# Designing a minibinder for pyridoxamine 5'-phosphate oxidase

The target is pyridoxamine 5'-phosphate oxidase from Micrococcales.

Target sequence: MTHESAPVRGTVENLSTSEATALLGASPVGRLGVAIAGEVDIFPVNHVLDDGDVLFTTAPGSKLAELTVSTRVVFEVDGWDDDVAWSVVARGTARVLDHESDVLHAESLGLESWSSTRKSAWVRVSPDAVSGRRIYRTGTDPEAW

Starting binder: SERERREREEQAEYLKRRIAELIKRFMKSKLDQGFSPEEAKEEARKLIRRLISTYRLFPDDEVAREMVEFLKEILEAL

Modelled complex:
């Protein structure tokens, strides 16, 4: 009987753009990053994917103002299980939807609302770059992390 | 209710402060990029008009309506 060596733990695989784009929709919660004059804000959003774009809602507060001031954003989603951890980052342009047809389309996508007593704005992020990585584990050994 | 009114007033004042700060940072960023003061002001006017259009999407929201009026005041002062 031959003894096989275990593969090197923590093997990292760079994802293709297509695979990373698909993973943007693999979790209902992501993190949006906005930078204005050197100050960075990060906030969680519930989102849906539509044709590779990321859509979410936000109340008409300071976050909406930030997204109007700085349209260049990043969006991150990650996930894991016992065998695999992955993360993806989309970089692109944010746009507040202001035409009725765009809003009606966004509303048809089935985004689950958290809880809000205020009407919210729809925001669409159109990525021009999507990248991601996947880390393989060789089981549940804590040292593999 | 009285509690809800206080909360909306506090939200509106917080948001006005945040928006004024954002506009100042935006103009400073334009000056740092080499815009003249007059060019930076014109960029800020464009931004303020976009902010007004954005908040006008929520005509039934009292805080958003206050932001539209506040932004108009800033626009006239530039």
């Amino acid at each position: 009987m031959t003894h096989e060596s275990a593969p090197v733990r923590g093997t990292v695989e760079n994802l293709s753009t297509s695979e990373a784009t698909a993973l943007l929709g693999a979790s209902p919660v992501g993190r949006l990053g906005v930078a204005i004059a050197g100050e960075v804000d990060i906030f969680p959003v519930n989102h849906v994917l539509d044709d590779g774009d990321v859509l979410f809602t936000t109340a008409p507060g300071s976050k909406l103002a930030e997204l109007t001031v700085s349209t260049r954003v990043v969006f991150e989603v990650d996930g894991w299980d016992d065998d695999v951890a992955w993360s993806v980052v989309a970089r692109g342009t944010a746009r507040v939807l202001d035409h009725e047809s765009d809003v009606l389309h966004a509303e048809s996508l089935g985004l689950e609302s958290w809880s809000s007593t205020r009407k919210s704005a729809w925001v669409r992020v159109s990525p021009d770059a999507v990248s991601g990585r996947r880390i393989y584990r060789t089981g549940t050994d804590p040292e593999a992390w | 209710s009285e509690r809800e009114r206080r909360e909306r007033e506090e939200q509106a004042e917080y948001l006005k402060r945040r928006i004024a700060e954002l506009i100042k940072r935006f103009m400073k960023s334009k000056l740092d990029q080499g815009f003249s003061p007059e060019e930076a002001k014109e960029e800020a006017r464009k931004l303020i008009r976009r902010l007004i259009s954005t908040y006008r999407l929520f005509p039934d929201d009292e805080v958003a309506r206050e932001m539209v009026e506040f932004l108009k005041e800033i626009l006239e002062a530039l």

Nothing here is measured: all structures and effects on binding are a model's predictions.

## 1. Position 22

The first swap is L to T at position 22, where the binder's first helix rests against target I36, A65, E66 and V69. The binder is predicted to bind less tightly. T22 reaches only V69, so threonine is probably too short and polar for this largely hydrophobic patch.

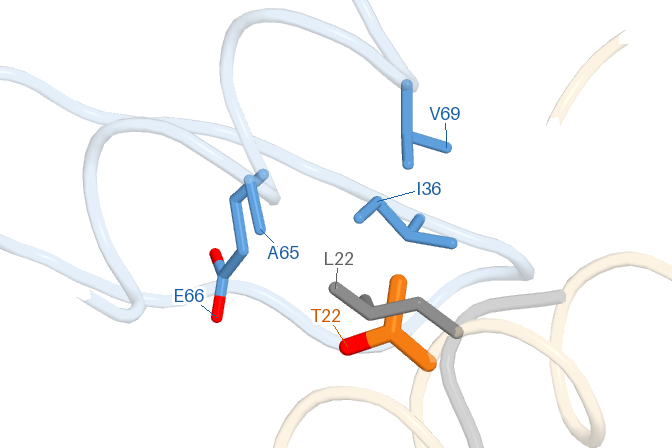
L to T at position 22 near target I36, A65, E66 and V69, with the old side chain gray, the new one orange and target residues blue. Only one of the repeated predictions is pictured each time, with dashes for its possible hydrogen bonds; the text follows the consensus of the predictions, so the two can differ.

## 2. Position 64

Next is A to N at position 64, in the binder's third helix, touching target P60. Predicted binding is far weaker than the parent's, and the model finds no reliable placement for the binder. A polar amide may sit poorly against the proline ring.

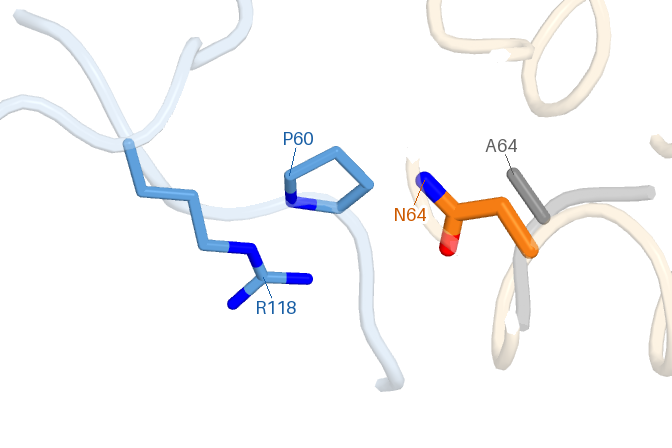
A to N at position 64, near target P60 and R118.

## 3. Positions 25 and 63

This design combines R to H at position 25 with V to D at position 63. Binder R25 forms a salt bridge with target E39, while V63 grazes target R118. The modelled interaction is preserved, and the parent stays. H25 trades the bridge for contact with target A37, and D63 still only grazes R118. The bridge may be dispensable, or the swaps may offset each other.

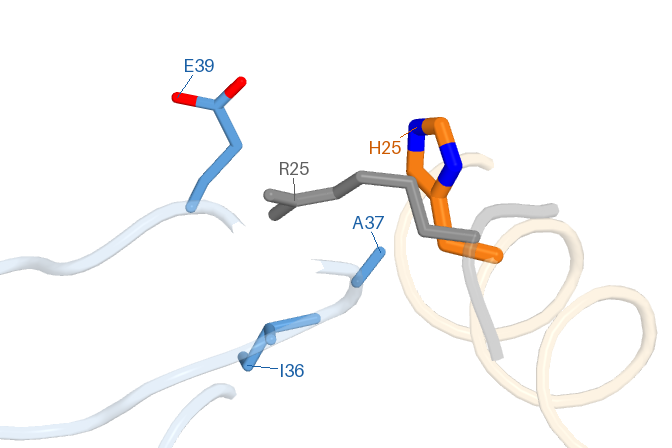
R to H at position 25, near target I36, A37 and E39.

## 4. Position 22

The swap is L to E at position 22, facing target I36, A65, E66 and V69. The variant performs far worse than the parent in the prediction, with no trustworthy binding arrangement. Burying a negative charge among hydrophobic residues, beside target E66, is probably costly.

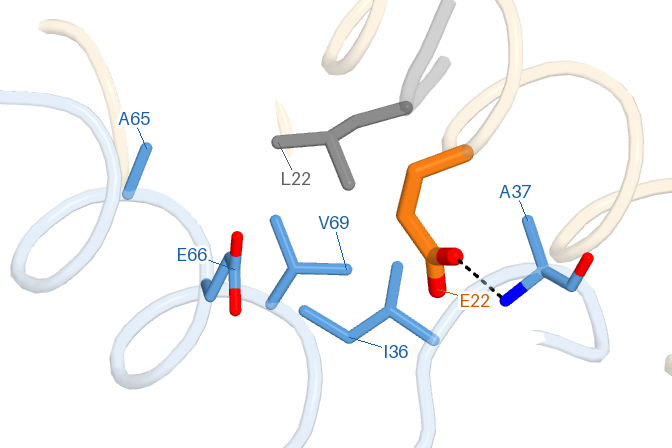
L to E at position 22, near target I36, A37, A65, E66 and V69.

## 5. Position 51

With L to M at position 51, the second helix changes where it meets target A65 and T68. The binder is expected to bind less tightly. M51 keeps those neighbors, but binder R50 loses its hydrogen bond to the T68 backbone. Leucine's branched shape may seat the helix better than flexible methionine.

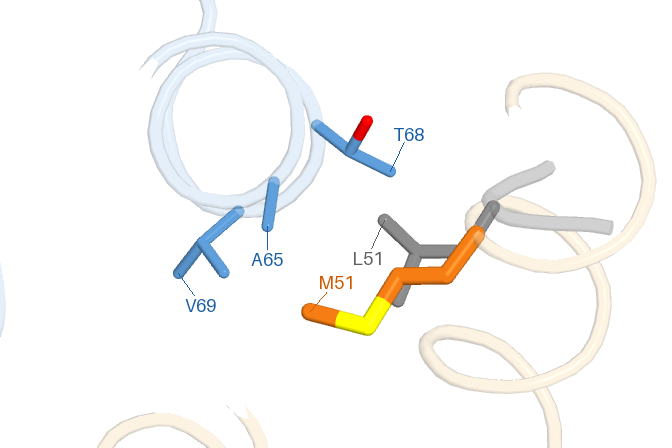
L to M at position 51, near target A65, T68 and V69.

## 6. Position 61

Here D to W at position 61 replaces a binder loop residue that forms a salt bridge with target R118. This variant is predicted to bind less strongly than the parent. W61 lies against target P60 and K119, which apparently does not repay the lost charge pairing.

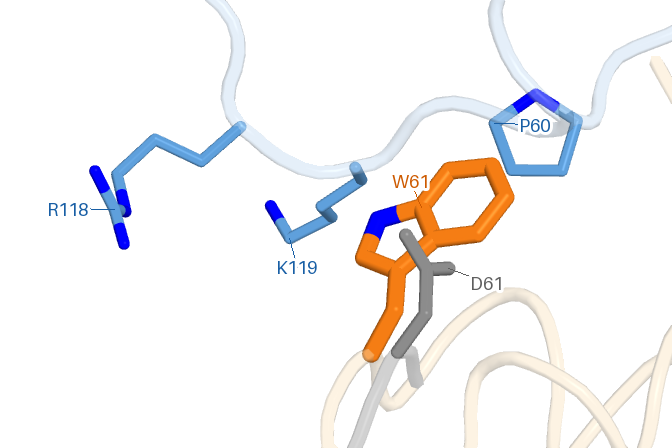
D to W at position 61, near target P60, R118 and K119.

## 7. Positions 18 and 51

R to N at position 18 accompanies L to N at position 51. Binder R18 forms salt bridges with target D41 and E66, and L51 touches target A65 and T68. The computed interaction is greatly weakened, and no dependable complex emerges. Losing hydrophobic packing at position 51 is a plausible cause, though either swap could contribute.

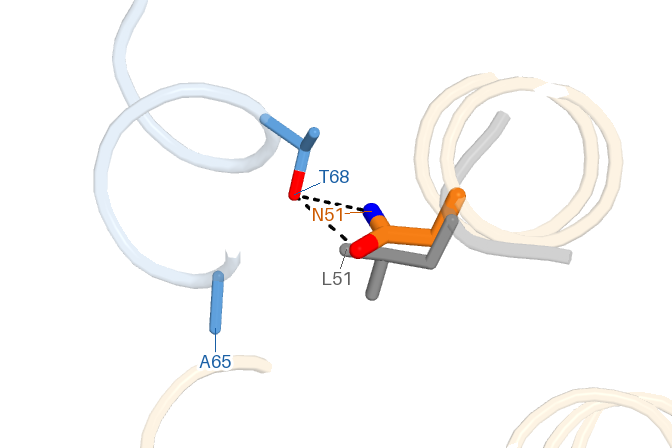
L to N at position 51, near target A65 and T68.

## 8. Position 22

L to F at position 22 puts an aromatic ring where leucine meets target I36, A65, E66 and V69. In predicted binding, the variant falls far below the parent. F22 keeps I36 and V69 but loses A65 and E66, while binder L51 picks up V69. Hydrophobicity alone seems insufficient: the rigid ring probably fits badly.

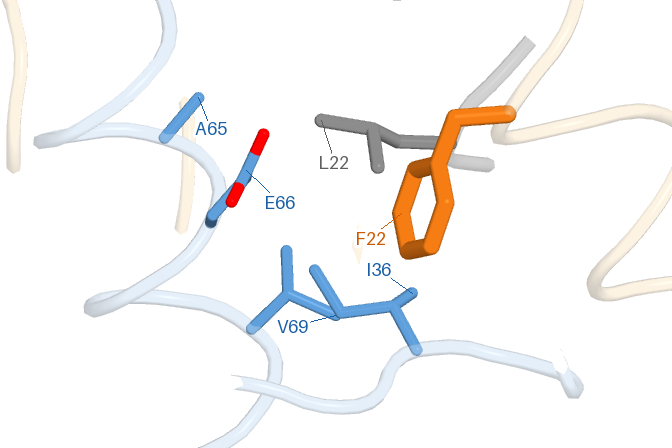
L to F at position 22, near target I36, A65, E66 and V69.

## 9. Positions 18 and 25

The swaps are R to E at position 18 and R to K at position 25. The old arginines pair with target D41 and E66, and with target E39, respectively. The binder is predicted to bind more tightly, and this design becomes the parent. E18 touches target S62, while K25 keeps the E39 bridge. The contacts do not explain a gain despite lost salt bridges, and neither swap can be credited alone.

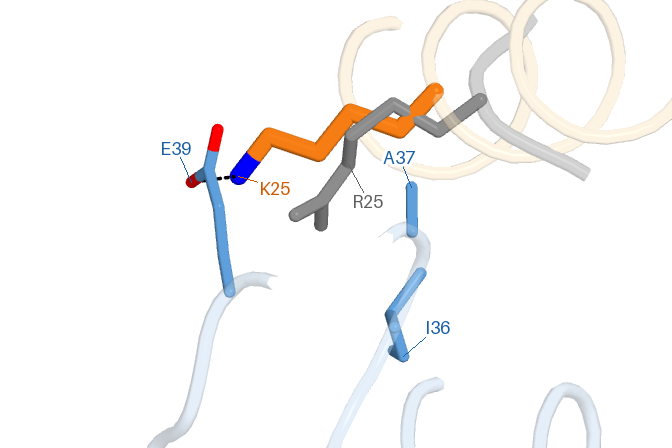
R to K at position 25, near target I36, A37 and E39.

## 10. Position 54

Next comes T to V at position 54, in the second helix. The parent's threonine touches target L64 and hydrogen-bonds to target T68. The variant is expected to bind more strongly than the parent and replaces it. V54 keeps the L64 contact, and binder K25 gains target I36. Valine resembles threonine with a methyl in place of the hydroxyl, which likely suits the neighboring leucine enough to outweigh the lost bond.

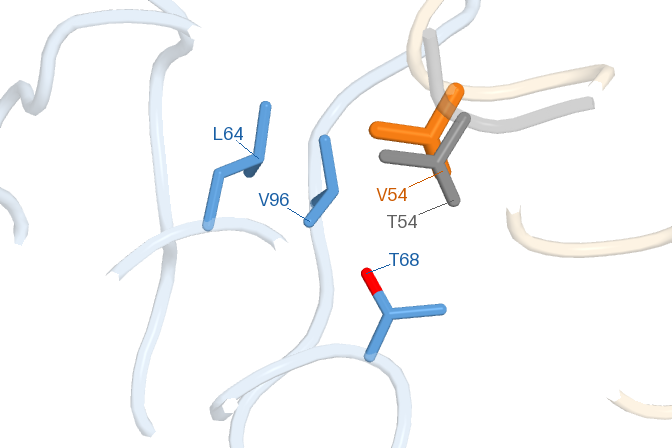
T to V at position 54, near target L64, T68 and V96.

## 11. Positions 55 and 64

This design pairs Y to Q at position 55 with A to M at position 64. Binder Y55 lies against target P60 and hydrogen-bonds to the target's G61 backbone, while binder A64 only brushes P60. The modelled interaction is weakened. Q55 makes no lasting contact, and binder L22 loses target I36, although M64 meets P60 and binder F58 gains target L64. Losing the ring may be the cost, but the swaps are not separated.

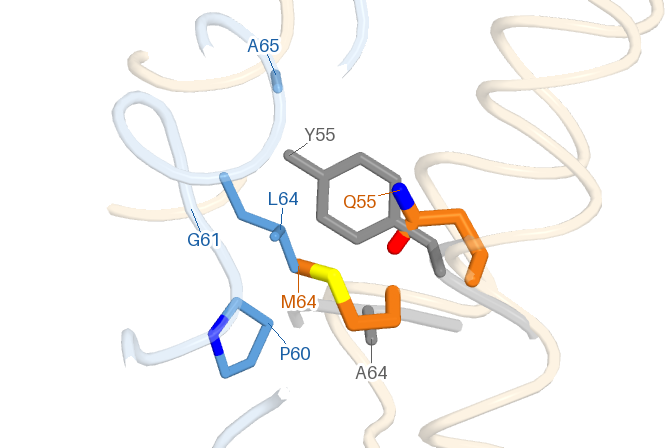
Y to Q at position 55 and A to M at position 64, near target P60, G61, L64 and A65.

## 12. Positions 22 and 29

L to F at position 22 comes with S to M at position 29. In this parent, L22 touches target I36, A65 and E66, and S29 skims target A37. The variant performs far worse in the prediction. F22 contacts I36 and V69, and M29 meets A37, but binder E18, I19 and K25 lose target S62, A65 and I36, respectively. As design 8 also suggests, the ring may displace the first helix.

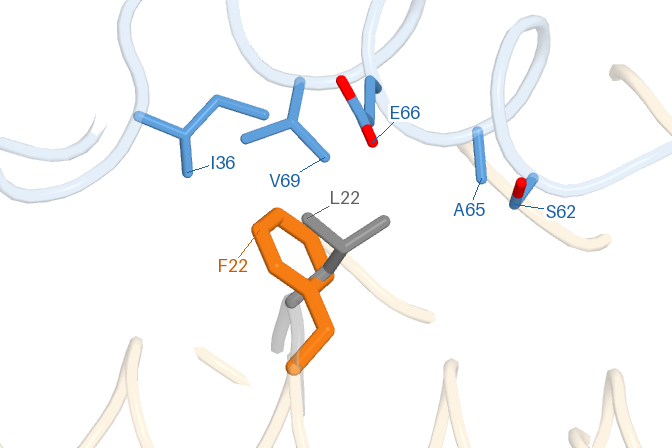
L to F at position 22, near target I36, S62, A65, E66 and V69.

## 13. Positions 33 and 55

The swaps are Q to E at position 33, which has no regular target partner, and Y to F at position 55, which touches target P60 and bonds to the G61 backbone. The binder is predicted to bind about as tightly, so the parent stays. E33 remains out of contact, F55 keeps P60 without the hydrogen bond, and binder F58 gains target L64. The ring seems to matter more than its hydroxyl.

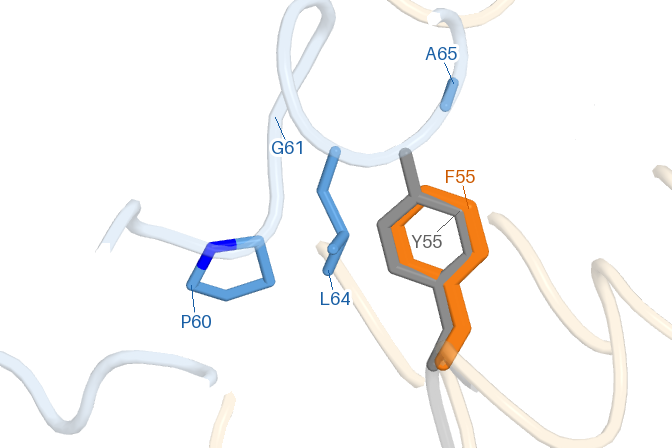
Y to F at position 55, near target P60, G61, L64 and A65.

## 14. Positions 73 and 74

E to R at position 73 and I to V at position 74 alter third-helix residues with no consistent target contact. The variant is expected to bind about as strongly as the parent, which is kept. Neither new residue engages the target, which probably explains the tolerance.

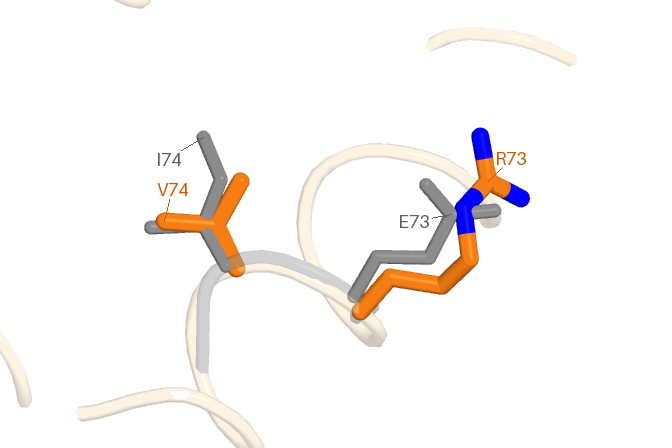
E to R at position 73 and I to V at position 74, with no target residue close enough to draw.

## 15. Positions 25 and 61

K to L at position 25 joins D to S at position 61. Binder K25 touches target I36 and pairs with E39, while binder D61 pairs with target R118. The computed interaction is greatly weakened. L25 meets target I36 and A37, S61 just brushes target P60, and binder L22 loses I36. Removing both salt bridges together is the likely cost.

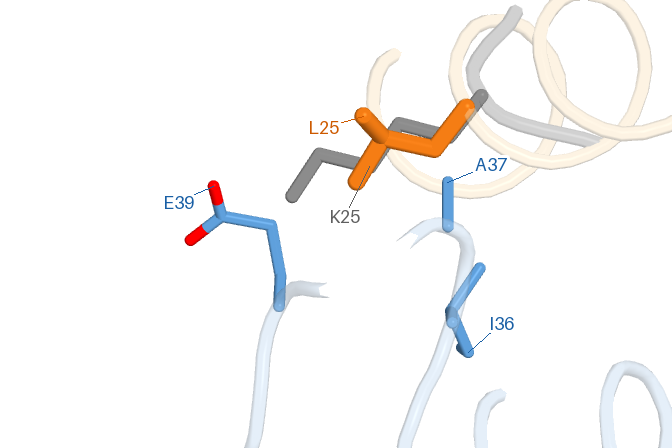
K to L at position 25, near target I36, A37 and E39.

## 16. Positions 25 and 50

This design has K to E at position 25, beside target I36 and E39, and R to A at position 50, against target T68. Predicted binding is far worse than the parent's. E25 and A50 only graze target A37 and T68, respectively. Binder E18 loses target S62, and binder D61 loses its R118 bridge. Repulsion from E39 and lost packing at T68 may both contribute.

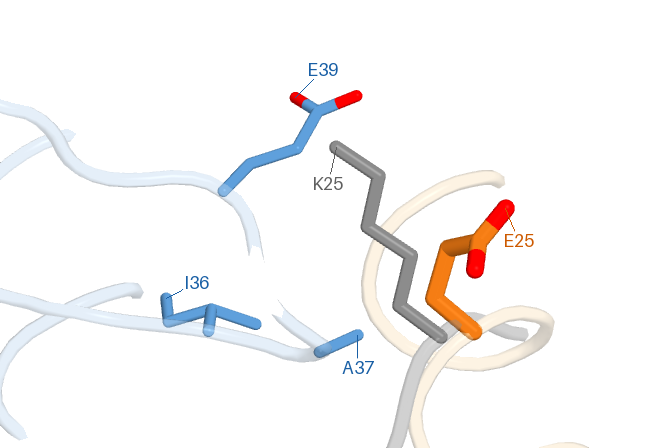
K to E at position 25, near target I36, A37 and E39.

## What the predictions favor

The best overall is design 10, predicted to bind far better than the start, with a confidently modelled interface. It carries R to E at position 18, R to K at position 25 and T to V at position 54.

Final binder: SERERREREEQAEYLKREIAELIKKFMKSKLDQGFSPEEAKEEARKLIRRLISVYRLFPDDEVAREMVEFLKEILEAL

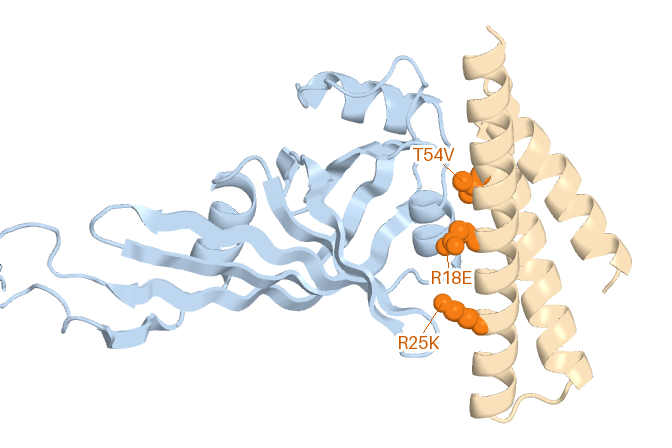
The final complex, with the target pale blue, the binder pale orange and side chains that differ from the start as orange spheres.

The predictions favor well-fitted hydrophobic side chains along the target helix spanning S62 to V69: leucine at binder positions 22 and 51, and valine at 54. Binder L15, I19, F26 and L47 also line this surface, L57 meets target D98, and F58 covers target P60 and K119 to A121, though none of these is varied.

Binder position 55 appears to want an aromatic ring against target P60. Charge pairing is favored between binder D61 and target R118, and more tentatively between binder K25 and target E39. Binder position 18 need not be positive.

The modelled results argue against short polar, charged or aromatic residues at binder position 22, methionine at 51, tryptophan at 61 and asparagine at 64. On evidence from paired swaps only, they also discourage asparagine at 51 and an acid at 25.